Designing a minibinder against ThiS

A glutamate on a helix sits at one edge of this binding site, beside strands that offer largely hydrophobic side chains. The target is the thiamine biosynthesis protein ThiS from an unclassified Candidatus Rokubacteria organism, and the binder is a helical protein of 76 residues. Every structure here is modeled, and every verdict on binding is computed from those models, not measured.

Target sequence: MKVILRNPKREVQVAGGRRVKDVLRELEIIPETVLVIRGDTLVTADQMVTDDDTIELRPVMSGGSASRGAPRGEASGEMIGDAS

Starting binder: SSSRKRRISRIEMQKILLKSAKRAVEAGIRMSEEEKEREGRRLVAGYEVSPEMRRMAGRYFKEYFETWQELLRRRS

That glutamate is the target's E32. The binder meets the site with helices 1 and 3. Each mutant is made from the running best and compared with it.

1. Is binding preserved after swapping E to V at position 63? Prediction: yes, essentially preserved. On helix 3, E63 rests against the target's V60. Valine keeps that contact and reaches the target's L35, but the binder's T67 loses its contact with L42 and its hydrogen bond to R58. Gains and losses may cancel, and the starting design stays the running best.

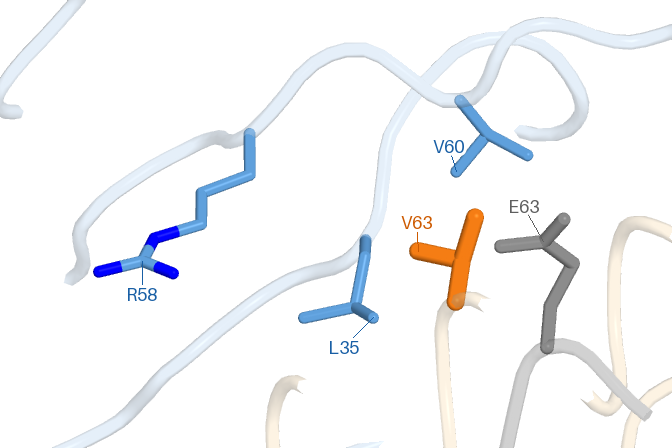
E to V at position 63 with target L35, R58 and V60; close-ups show the old side chain in gray, the new in orange and target residues in blue. The close-ups each come from a single predicted structure, whose polar contacts are dashed; a bond that most other predictions lack is treated as absent in the text.

2. How would you describe the impact of R to V at position 10? Prediction: positive, most likely. R10, on helix 1, touches the target's E32 without forming a salt bridge. Valine keeps the contact, and the binder's Y60 now also leans on E32, although its L71 leaves the target's L42. A compact, neutral side chain may fit here more easily than a long, flexible one. This mutant becomes the running best.

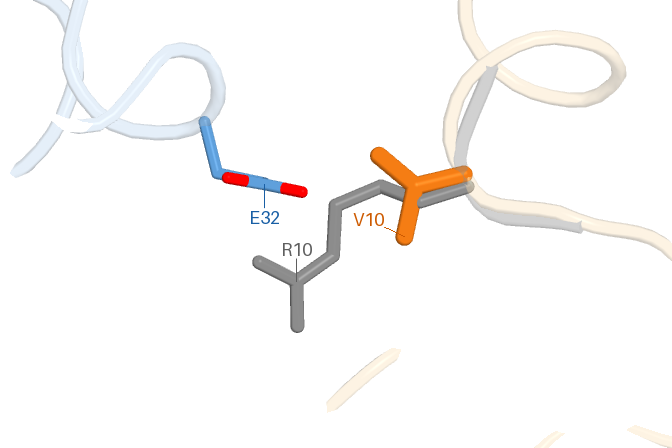
R to V at position 10 with target E32, the old binder overlaid on the new pose.

3. Is V to E at position 10 an improvement or a regression? Prediction: a regression. Glutamate still touches the target's E32, but brings one negative charge close to another. Repulsion is the likely cost, and V10 stays.

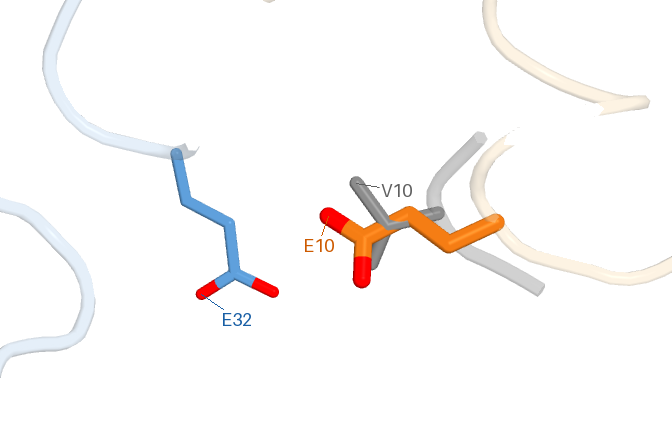
V to E at position 10 with target E32.

4. Is the mutant with R to M at position 59 and T to V at position 67 a downgrade? Prediction: yes, a downgrade. Both swaps are on helix 3. R59 hydrogen-bonds to the target's S62, whereas methionine lies against M61. Valine at 67 keeps threonine's contacts with the target's I37 and L42, but loses L35 and touches R58 without the former hydrogen bond. Losing polar partners may hurt, though neither swap is isolated. Both are dropped.

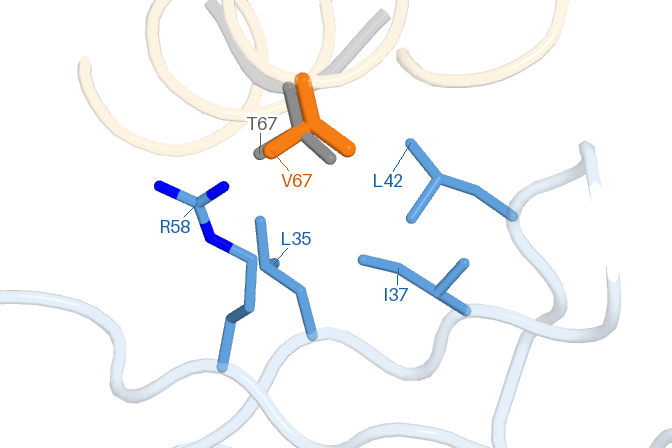
T to V at position 67 with target L35, I37, L42 and R58.

5. Does L to F at position 18 make a stronger binder? Prediction: no, far weaker. L18, on helix 1, sits against the target's L42. With phenylalanine, the model cannot place the binder reliably, so there are no new contacts to read. The rigid ring is plausibly too bulky for this spot. L18 stays.

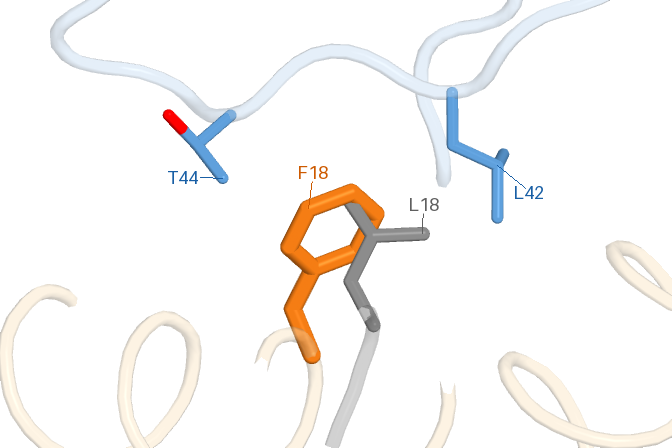
L to F at position 18 with target L42 and T44.

6. What do M to K at position 56 and Y to N at position 64 do to affinity? Prediction: they reduce it. On helix 3, residue 56 leaves the target's M61 for a salt bridge with E32. Y64 covers the target's L35 and L42, while the smaller, polar asparagine reaches only L35. The binder's Q14 gains a hydrogen bond to the target's P31 backbone. The new polar bonds apparently fail to repay the lost hydrophobic contact, and neither swap is kept.

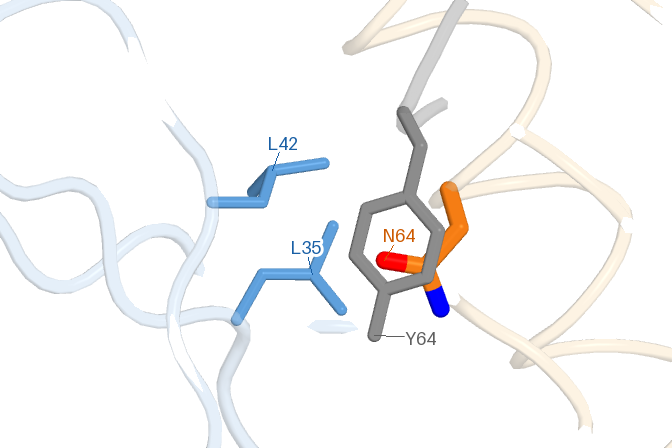
Y to N at position 64 with target L35 and L42.

7. Does binding survive S to N at position 2 and I to L at position 11? Prediction: it is preserved and improved. Residue 2, in a loop, has no lasting target contact in either form. Residue 11, on helix 1, touches the target's D46 before and after. The contacts do not explain the gain or assign it to either swap. Both enter the running best.

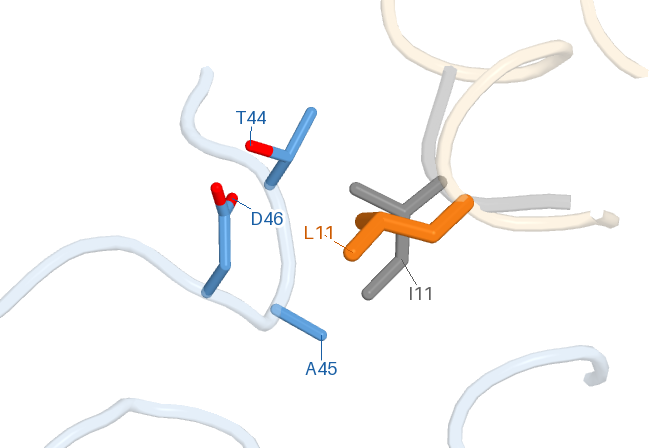
I to L at position 11 with target T44, A45 and D46.

8. What is the impact of V to E at position 10 in this new background? Prediction: strongly negative, most likely. Glutamate again brings a like charge to the target's E32, and the binder's M56 and R59 both lose contact with M61. The binder gains a hydrogen bond from R59 to the S62 backbone and a salt bridge from R74 to the target's E56, but these seem not to offset the repulsion. V10 stays.

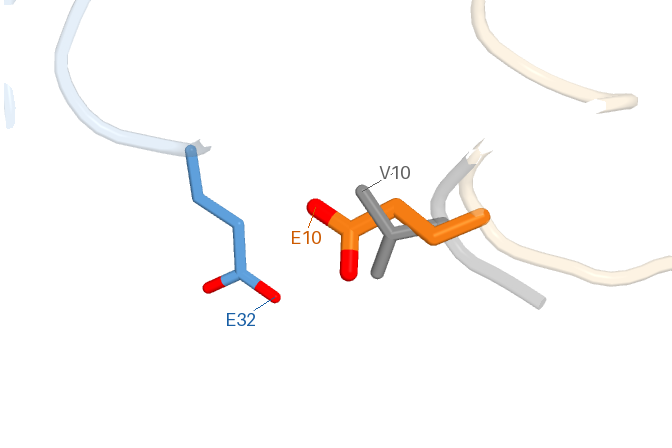
V to E at position 10, in the newer background, with target E32.

9. Are K to E at position 22 and Y to M at position 60 together an improvement or a regression? Prediction: a large regression. K22, on helix 1, hydrogen-bonds to the target's T41. Y60, on helix 3, bonds to the target's E32 backbone and rests against E32 and V60. The mutant has no dependable modeled arrangement. Either the charge reversal or the loss of tyrosine could be responsible, and both swaps are discarded.

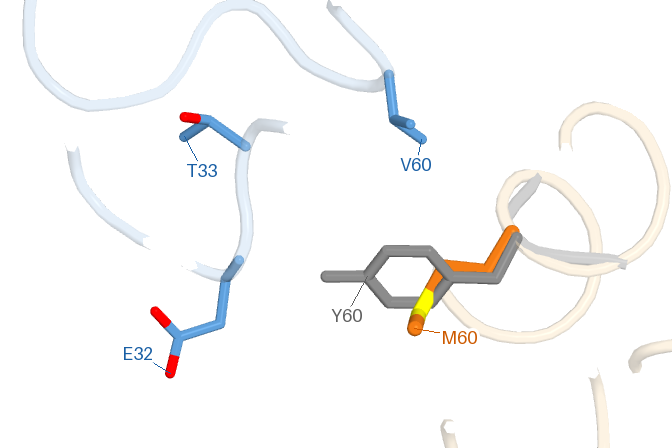
Y to M at position 60 with target E32, T33 and V60, the mutant overlaid on the earlier design's pose.

10. Should the mutant with Q to E at position 14 and R to N at position 59 count as a downgrade? Prediction: yes, a large one. Residue 14, on helix 1, only grazes the target's P31 and E32 in either form. Asparagine at 59 keeps the contact with the target's M61, bonds to its backbone and touches S62. The binder's L11 gains A45, while its M56 loses M61. Another acid near E32 may be unfavorable, but the swaps are not separated. Neither is kept.

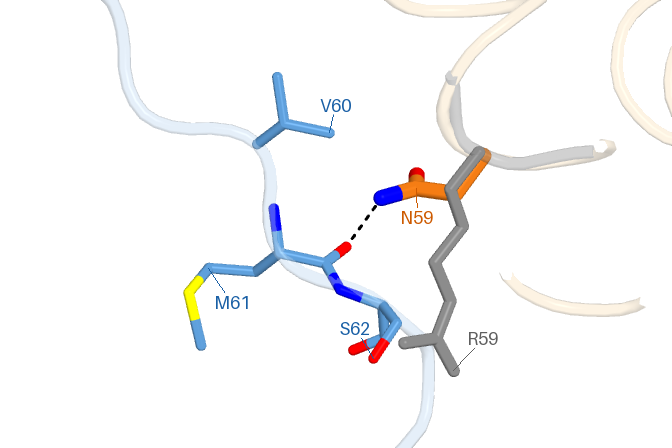
R to N at position 59 with target V60, M61 and S62, the old binder overlaid on the new pose.

11. Does Y to I at position 64 make a stronger binder? Prediction: no, an equivalent one. Isoleucine keeps the target's L35 but not L42, the pose shifts, and the binder's T67 loses L35. The ring seems dispensable, at least when the replacement is hydrophobic. The running best keeps Y64.

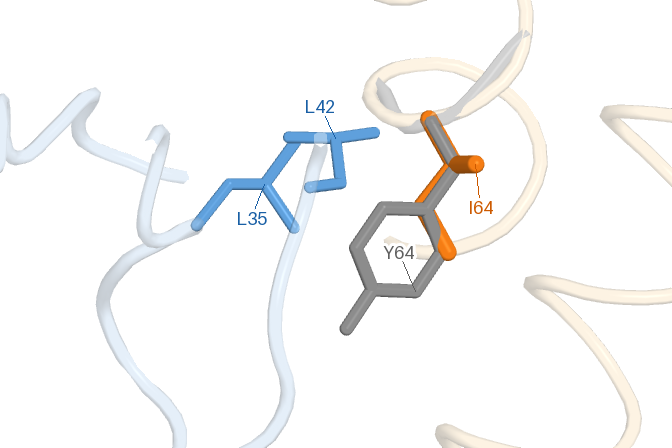
Y to I at position 64 with target L35 and L42, the old binder overlaid on the new pose.

12. What do S to E at position 20 and K to R at position 22 do to affinity? Prediction: they raise it. Residue 20, on helix 1, makes no sustained target contact either way. K22 hydrogen-bonds to the target's T41, whereas arginine bonds to the L42 backbone. Arginine's broad charged tip suits backbone carbonyls, and glutamate may steady the helix, but neither can take the credit alone. Both join the running best.

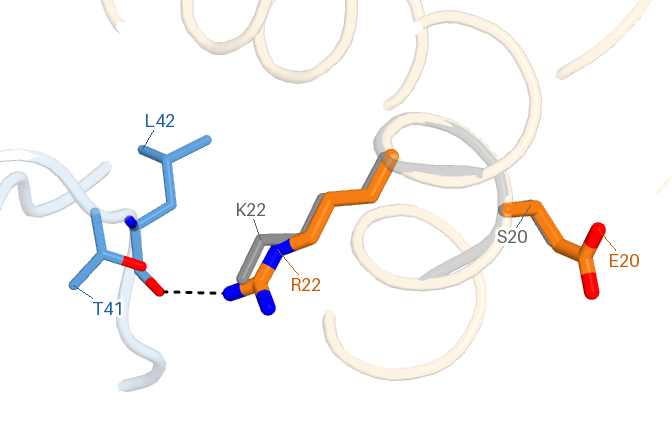
K to R at position 22 and S to E at position 20 with target T41 and L42, the old binder overlaid on the new pose.

13. Is binding preserved with A to M at position 24? Prediction: no, it is reduced. Neither side chain at this helix 1 position holds a target contact. The binder's R22 loses its bond to the target's L42 backbone, while its Y64 gains contact with L42. Any effect is presumably indirect, perhaps from extra bulk disturbing the binder's own helices. A24 stays.

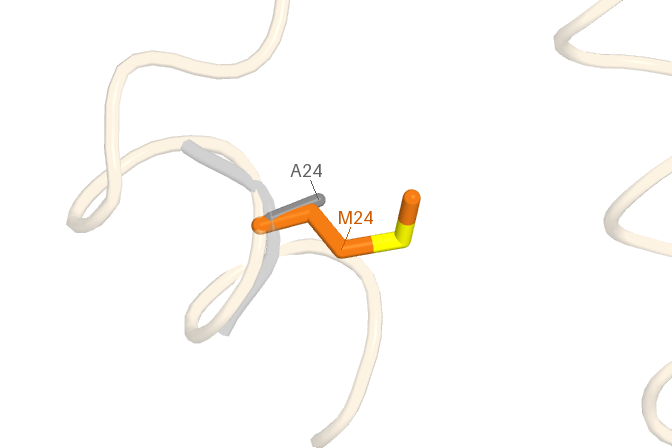
A to M at position 24, with no target residue close enough to draw.

14. How would you describe the impact of A to M at position 24 together with Y to M at position 60? Prediction: strongly negative, most likely. Residue 24 still has no stable target contact. Methionine at 60 only brushes the target's E32, losing tyrosine's backbone bond and its contact with V60. The binder's L11 loses D46 and its R22 loses the L42 bond, while L18 gains T44 and L71 gains L42. The drop exceeds that for position 24 alone, suggesting that Y60 matters. Both swaps are dropped.

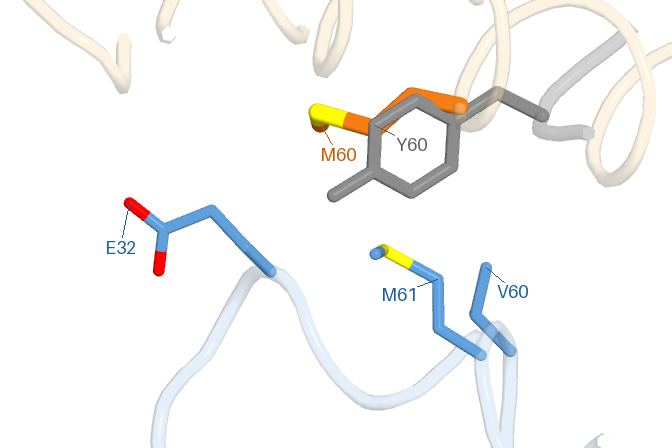
Y to M at position 60 with target E32, V60 and M61.

15. Is L to I at position 18 an improvement or a regression? Prediction: an improvement. Isoleucine keeps the contact with the target's L42, while the binder's L11 gains T44 and its Y64 gains L42. R22 loses its backbone bond, so that bond appears inessential. Isoleucine has leucine's size but branches nearer the backbone, which may give a closer fit without phenylalanine's bulk. This mutant becomes the running best.

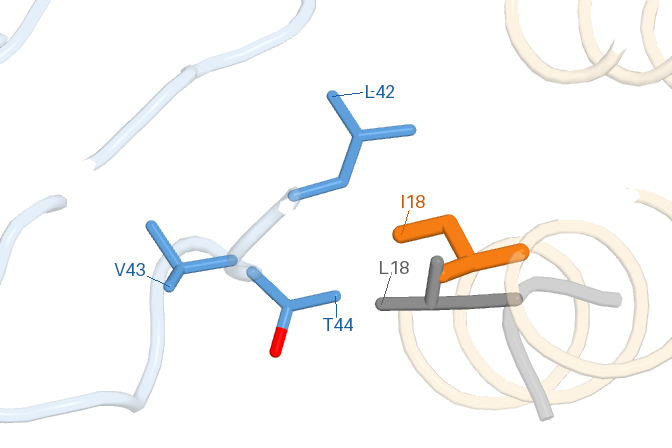
L to I at position 18 with target L42, V43 and T44.

16. Is Y to F at position 60 a downgrade? Prediction: yes, a large one. Phenylalanine keeps the ring against the target's V60 and touches E32, but has no hydroxyl to bond to the E32 backbone. A new bond from the binder's R75 to the target's D40 backbone does not appear to compensate. This single swap points to the hydroxyl as an anchor, consistent with both mutants carrying methionine here. Y60 stays.

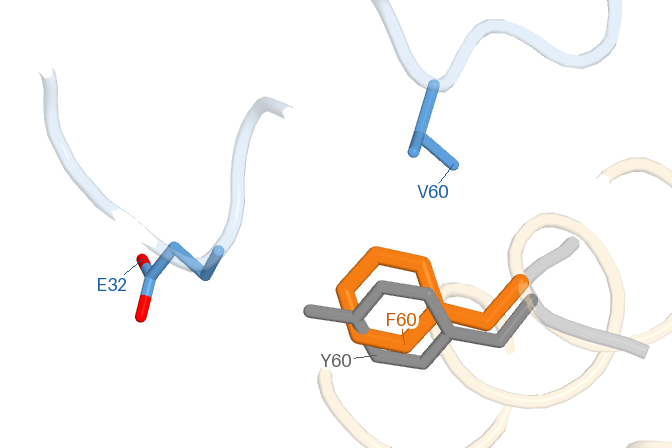
Y to F at position 60 with target E32 and V60.

The overall best is mutant 15, which carries N2, V10, L11, I18, E20 and R22. It is predicted to bind far better than the starting design, with a confidently modeled interface.

Final binder: SNSRKRRISVLEMQKILIKEARRAVEAGIRMSEEEKEREGRRLVAGYEVSPEMRRMAGRYFKEYFETWQELLRRRS

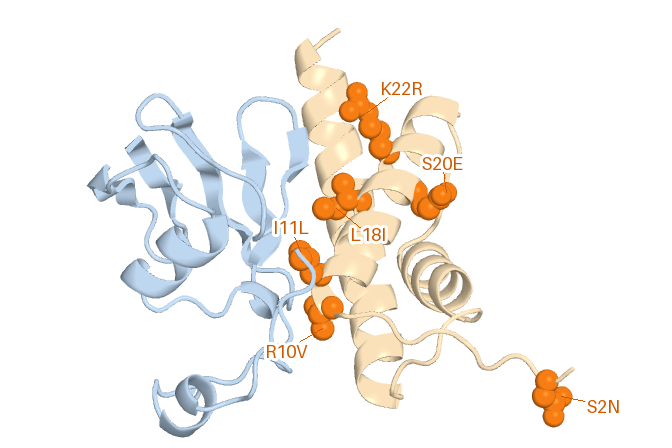
The whole final complex, with the target in pale blue, the binder in pale orange and side chains that differ from the start as orange spheres.

What does this target want from a binder? Near its E32, the predictions favor tyrosine at binder position 60, hydrogen-bonded to the target backbone, and a compact, neutral valine at position 10. Against its L42, they favor a medium-sized aliphatic side chain at position 18, with isoleucine ahead of leucine.

In the best model, the binder's Y64, T67, W68 and L71 cover the patch formed by the target's L35, I37, T41 and L42, and L11 meets T44 and D46. Salt bridges join binder K15 to target D46 and binder E70 to target R58. K15, W68, E70 and L71 are never swapped, so their value rests on contacts alone. Position 63 tolerates valine, and position 64 tolerates isoleucine.

The predictions argue against an acid at position 10, a bulky ring at 18, methionine at 24 and any loss of the tyrosine hydroxyl at 60.